The target was an ASCH domain protein, and the binder was a nanobody of 119 residues.

Target sequence: MAMRHELKTVNPWFTDIIEGRRDFDVRKNDRGYSVGDLLVLREWTGSNYTARKVEKVVKYILRGEDFSEGVKPGYVVLGF

Starting nanobody: EVQLVESGGGVVQPGGSLRLSCAASGSTSGGAGRAWYRQAPGKQRELVALILGNTFITSADSVKGRFTISRVNAKDTVYLQMNSLRPEDTALYYCYMRTSRVSSPGVYWGQGTLVTVSS

Backbone model:
Amino acid sequence: MAMRHELKTVNPWFTDIIEGRRDFDVRKNDRGYSVGDLLVLREWTGSNYTARKVEKVVKYILRGEDFSEGVKPGYVVLGF
Amino acid sequence: EVQLVESGGGVVQPGGSLRLSCAASGSTSGGAGRAWYRQAPGKQRELVALILGNTFITSADSVKGRFTISRVNAKDTVYLQMNSLRPEDTALYYCYMRTSRVSSPGVYWGQGTLVTVSS
Repeated sequence: MAMRHELKTVNPWFTDIIEGRRDFDVRKNDRGYSVGDLLVLREWTGSNYTARKVEKVVKYILRGEDFSEGVKPGYVVLGF
Repeated sequence: EVQLVESGGGVVQPGGSLRLSCAASGSTSGGAGRAWYRQAPGKQRELVALILGNTFITSADSVKGRFTISRVNAKDTVYLQMNSLRPEDTALYYCYMRTSRVSSPGVYWGQGTLVTVSS
């Protein structure tokens, strides 16, 4: 069963995702992400949400435990 | 079925450069993780560089600033540009693909291409 995750995303990463320059998000692995999950990335100013958001389906996951040279353990790279 | 073919290995002097290529063929859909690994004689295989999707790139500390991974999706090909080569970079270099297929996780390895850095 696919899960839905609402996530705060700051600029420039939010804009890079919208415009196709960035196809991943790096996060603390605090809620058990799986391939096929829906990410609702909401633009965050540091204080408030804006009206912009984008939905992405997780296509791949790289866990920091599996590649500690490049990703801190306890963190995950979510590719979409 | 995915097949990975490396090329570009050879003998080079310290300080020199080489560019490795890894062409993928077959059913490559879902193949978002591409990487280069290397294995020197008497050592364990180690990750050299990884590209996830098109934009997440990371590399081992030992090659940071010297090696660059890139990909060209129209050719299903991944490259490793190796600059400022050192004798300790001598190894058999393997390309690697990880797919995110639901029915079976796919990990694919090439047969390897030898890089020798000799004075």

The site centered on target strands carrying F24, K59 to R63, V77 and G79, with a helix contributing D66 and loops supplying D23, F67, G70 and their neighbors. Numbering ran sequentially along each chain, without an antibody scheme. All structures and changes in binding described here were computational predictions, not observations. Each round mutated the parent, the best nanobody up to that point.

Round 1 made A32N+L50I+N54G+F56H. In CDR1, A32 had rested on target Y60. In CDR2, L50 had touched target L62 and F67, N54 had a backbone hydrogen bond with target D23, and F56 had lain against target F24, V71 and V77. The model rated the variant much less likely to bind and could not place it reliably. A polar histidine may have suited that greasy patch poorly.

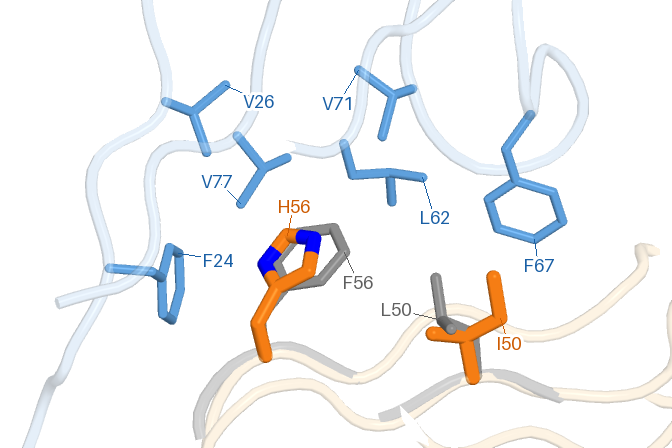
F56H and L50I, overlaid on the parent's pose near target F24, L62, F67 and V77, with old side chains gray, new ones orange and target residues blue. In every panel, a dashed line is a polar contact in that particular model; the discussion ignores those that don't recur across predictions.

Round 2, G53F+F56Y, changed the same phenylalanine and a CDR2 glycine that grazed target D23 and Y60. Binding became less likely, by the model, and the pose was uncertain. Either the new bulk or a hydroxyl among nonpolar neighbors could have been responsible.

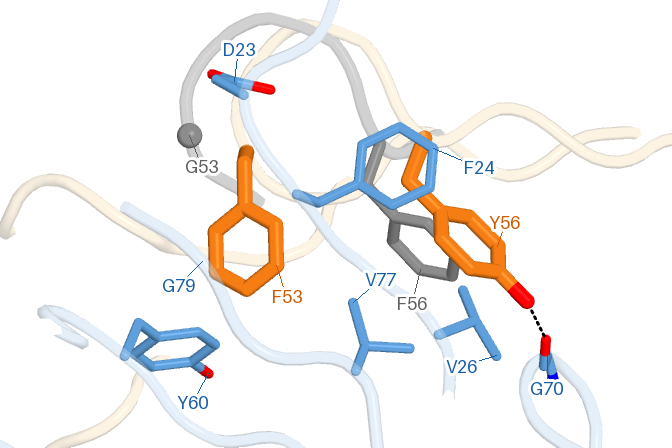
F56Y and G53F near target D23, F24, Y60 and V77.

In round 3, A32S+L52I altered two contacts with target Y60, the CDR2 leucine also reaching target V77. This variant was predicted less likely to bind. No dependable pose emerged, but serine's polarity or isoleucine's branching near the backbone may have spoiled the fit.

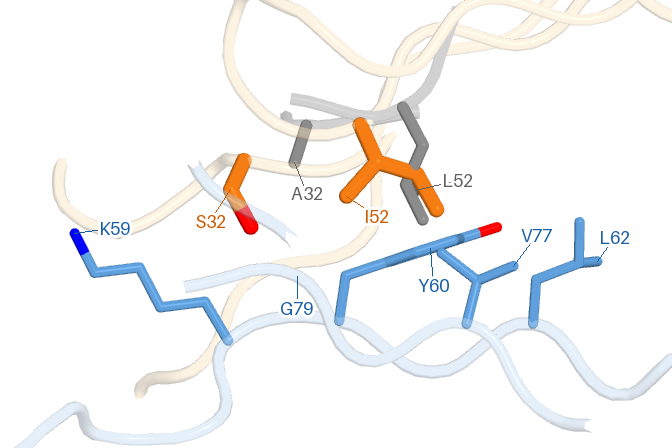
L52I and A32S near target Y60, L62 and V77.

Round 4 tried G53A+N54D+F56L+T58K, changing residues beside target D23, the ring against target F24, and a CDR2 threonine touching target G70. The modelled chance of binding fell sharply, and the placement was unresolved. Possible causes included the missing ring and an aspartate repelled by target D23.

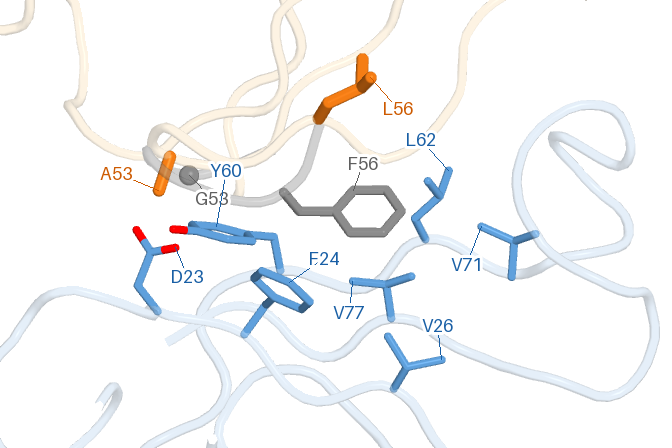
F56L and G53A, overlaid on the parent's pose near target D23, F24, V71 and V77.

L50G+T58S, in round 5, shortened the side chains touching target L62, F67 and G70. The model judged it far less likely to bind and gave no trustworthy pose. Glycine presumably left the target's hydrophobic surface uncovered.

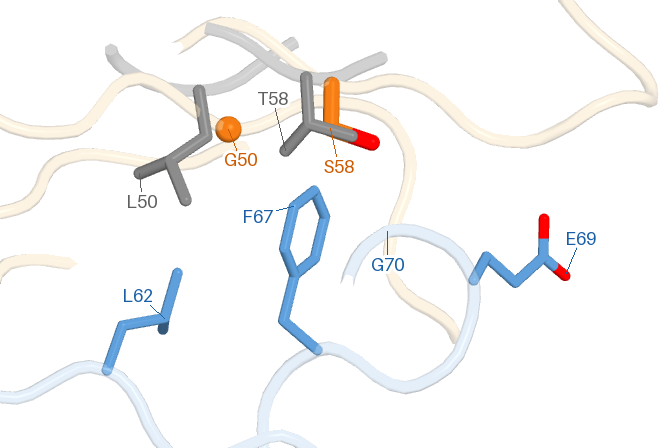
T58S and L50G near target L62, F67 and G70.

Round 6 put L50V+T58I at the same two positions. By the model, binding was about as likely as before, and the starting design remained the parent. V50 kept target F67 but lost L62, while I58 still met target G70. Together, these nonpolar replacements apparently preserved enough packing.

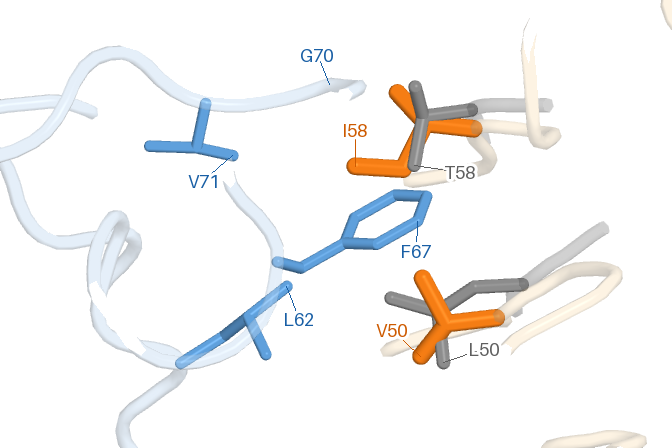
T58I and L50V near target L62, F67 and G70.

Round 7 again changed the residues facing target L62, F67 and G70, with L50F+T58R. The variant was much more likely to bind, by the model, and became the parent. F50 and R58 kept their predecessors' partners, and R98 in CDR3 gained target L62, though L52 lost target Y60 and T55 lost target F24. A broad ring plausibly covered target L62 and F67 more fully, but the arginine could also have contributed.

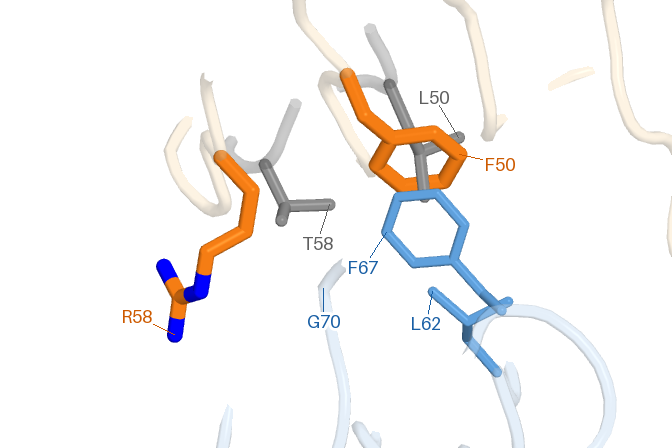
L50F and T58R near target L62, F67 and G70.

Round 8 introduced S29F+G31V+G53L+Y96H. S29 and G31 in CDR1 and Y96 in CDR3 had no lasting target contact, and G53 only skimmed target D23 and Y60. The model found this design more likely to bind, so all four mutations were carried forward. V31 reached target K59 and Y60, and L53 settled against target D23, G79 and F80, while F29 and H96 stayed free. Elsewhere, L52 traded target V77 for Y60, R98 gained a backbone hydrogen bond with target Y60, and A32 and F56 lost target Y60 and V71, respectively. Replacing glycines probably added useful buried surface.

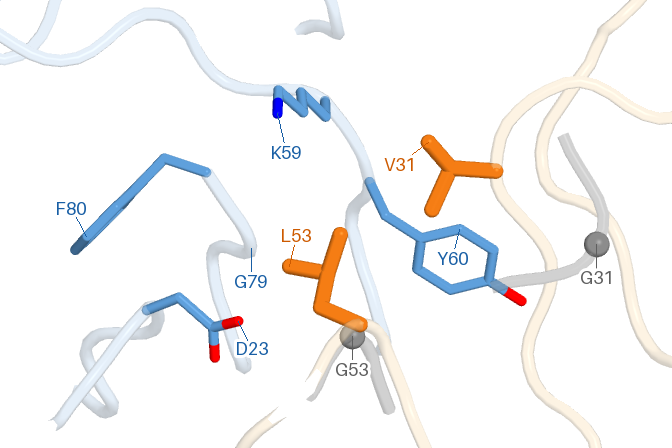
G53L and G31V near target D23, K59, Y60, G79 and F80.

Round 9 made V31D+L52F+N54V+T55G. V31 and L52 had touched target Y60, N54 and T55 had hydrogen-bonded to target D23, and T55 had also lain along target R21 and R22. Binding was predicted to be far less likely, with no settled pose. Losing threonine's hydroxyl may have undone the polar anchor, although any of the four could have mattered.

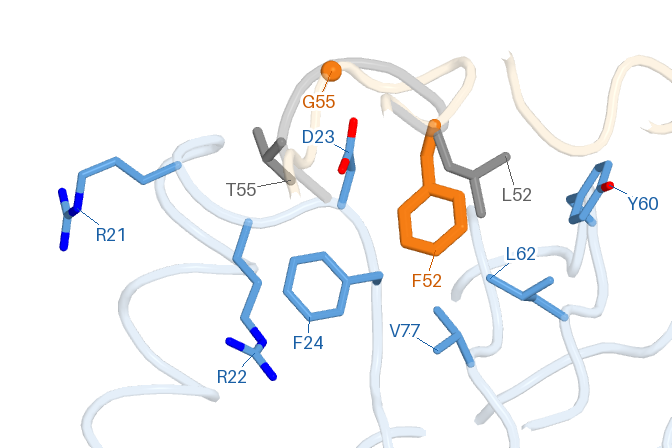
T55G and L52F, overlaid on the parent's pose near target R22, D23, Y60 and V77.

In round 10, L52N+N54S replaced the leucine against target Y60 and the asparagine bonded to target D23. The computed likelihood of binding dropped steeply, and the model could not position the nanobody with confidence. An amide was probably a poor substitute for leucine beside the aromatic ring.

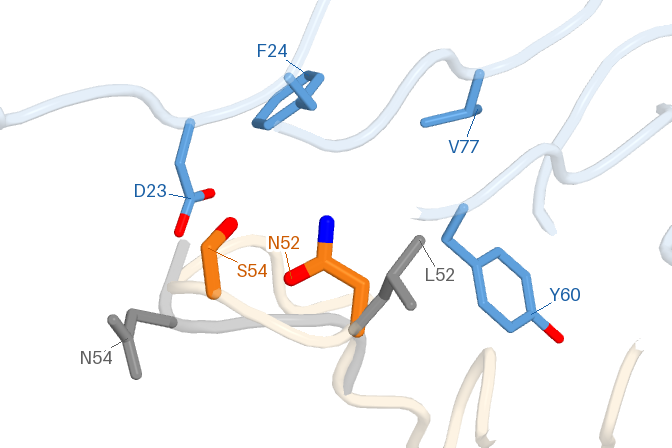
L52N and N54S, overlaid on the parent's pose near target D23, Y60 and V77.

Round 11, F50L+L53G, restored two starting residues where F50 had covered target L62 and F67, and L53 had met target D23, G79 and F80. The model considered the result much less likely to bind. L50 kept both partners, but G53 no longer reached target G79 or F80, and V31 came away from target K59 and Y60. New contacts for L52, T55 and F56 apparently could not offset the smaller side chains.

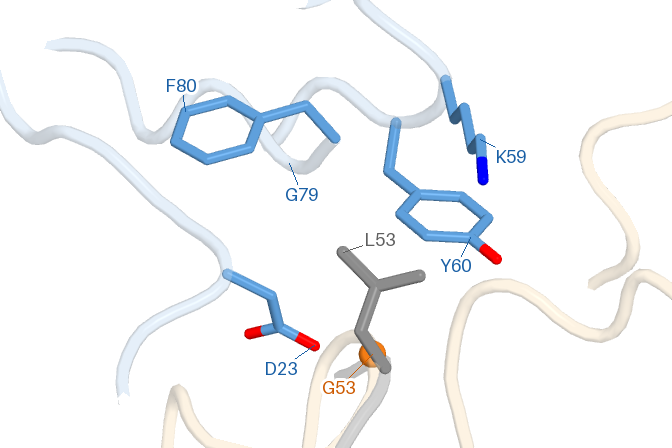
L53G near target D23, G79 and F80.

Round 12 changed CDR3 with R98Q+S100I. R98 had hydrogen-bonded with target Y60 and the backbone of target D66, and S100 had leaned on target Y60. This design was far less likely to bind, by the model, and its pose was doubtful. Glutamine may have been too short, or isoleucine too bulky.

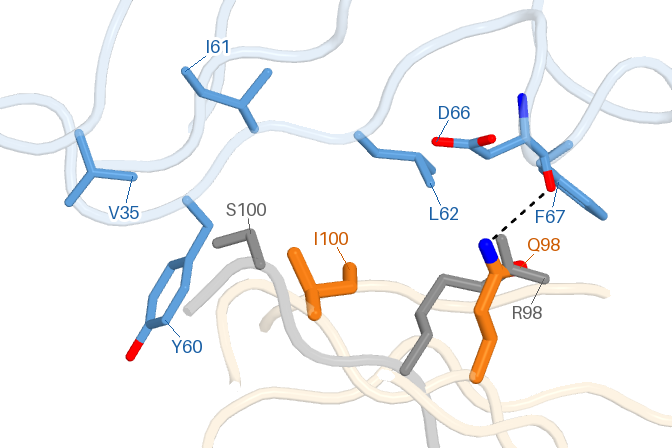
R98Q and S100I near target Y60, L62 and D66.

Round 13 tested G33P+V107A, at a CDR1 glycine brushing target Y60 and a CDR3 valine with no persistent contact. The predicted chance of binding rose, and the variant became the parent. P33 sat against target Y60, while A107 stayed clear. L52, F56 and R58 gained target V77, V71 and F67, respectively, whereas V31's contact and R98's hydrogen bond with target Y60 disappeared. Proline may have stiffened the loop while offering a nonpolar face to the tyrosine, though its effect was not isolated.

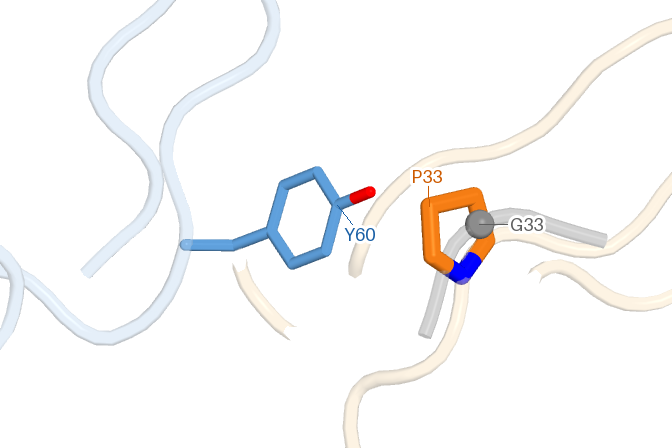
G33P beside target Y60.

In round 14, L53G+S103D replaced the leucine against target D23, G79 and F80, and a CDR3 serine hydrogen-bonded to target D66 and the backbone of R63. The model rated it less likely to bind. G53 merely grazed target D23, D103 held no stable contact, and S100 lost a backbone hydrogen bond with target Y60. Repulsion from target D66 may have compounded the lost packing.

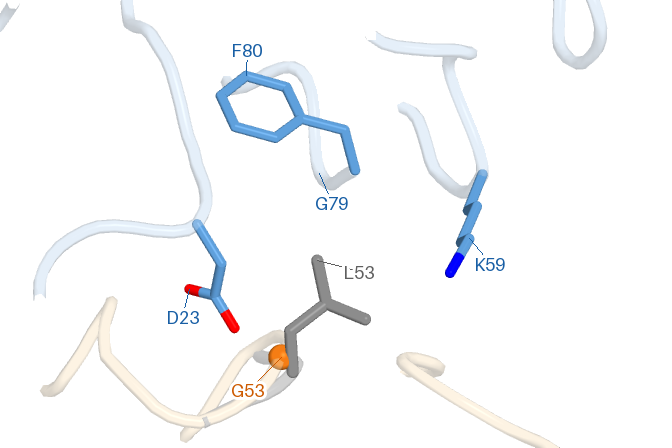
L53G near target D23, G79 and F80.

Round 15 made F50L+N54E, changing the ring on target L62 and F67 and the residue bonded through backbone to target D23. Binding became much less likely, by the model. E54 preserved that bond, but L50 retained only target F67, and R58 lost its hold on target G70. Thinner packing, a carboxylate near target D23, or both could explain the decline.

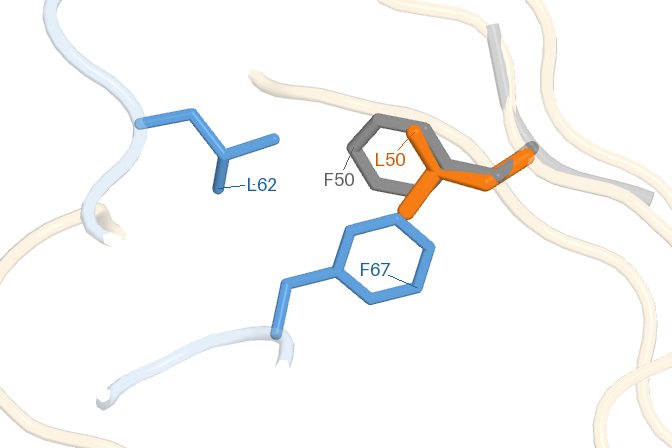
F50L near target L62 and F67.

Round 16 applied R98F+R101T+V102T+S103D to CDR3. R98 and S103 had hydrogen-bonded to target D66, and V102 had made only glancing contacts. R101 had touched target V35 and Y60 and bonded to the backbones of target K59 and I61. The variant was predicted less likely to bind. F98 hardly reached the target and the other three disengaged, suggesting that the loop's hydrogen-bond network had come apart.

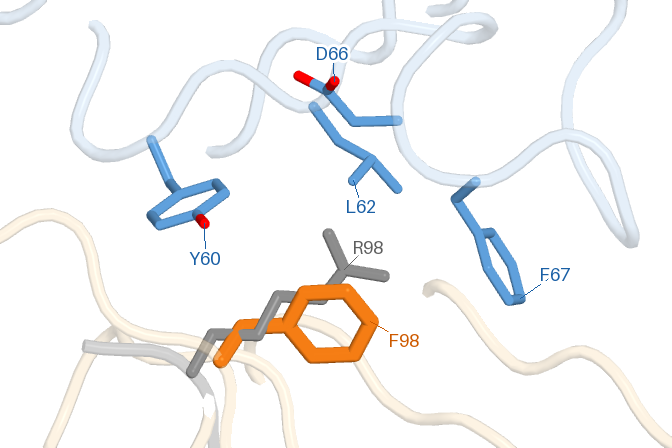
R98F near target Y60, L62, D66 and F67.

The best design came from round 13 and carried S29F+G31V+G33P+L50F+G53L+T58R+Y96H+V107A. By the model, it was far more likely to bind than the start, with a confidently predicted interface.

Final nanobody: EVQLVESGGGVVQPGGSLRLSCAASGSTFGVAPRAWYRQAPGKQRELVAFILLNTFIRSADSVKGRFTISRVNAKDTVYLQMNSLRPEDTALYYCHMRTSRVSSPGAYWGQGTLVTVSS

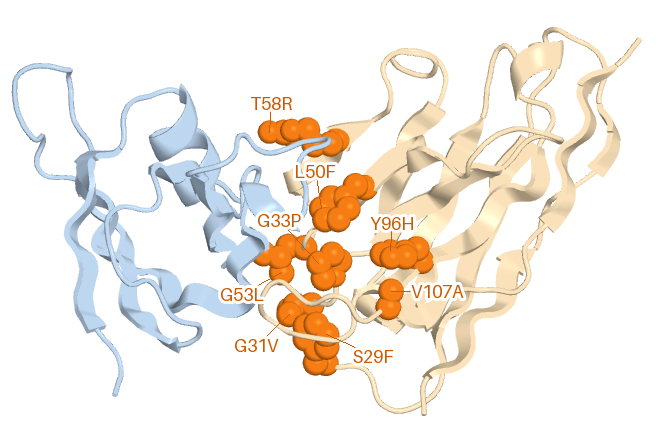
The whole final complex, with the target pale blue, the nanobody pale orange and side chains that differ from the start as orange spheres.

Because mutations always came in groups, the lessons for single positions remained inferences. The predictions favored a hydrophobic center, with binder F50 over target L62 and F67, F56 against target F24, L62, V71 and V77, and L52 against target Y60, L62 and V77. They also favored nonpolar bulk at the edges, with binder L53 reaching target G79 and F80, and F29 and P33 meeting target Y60.

Around that center, the favored design used hydrogen bonds: binder N54 and T55 to target D23, R58 to target G70, R98 and S103 to target D66, and S100 and R101 to the target strand from K59 to I61. The predictions argued against making the central side chains polar, stripping binder positions 50 or 53 to glycine, giving up the CDR3 arginines, and placing acidic residues beside target D23 or D66.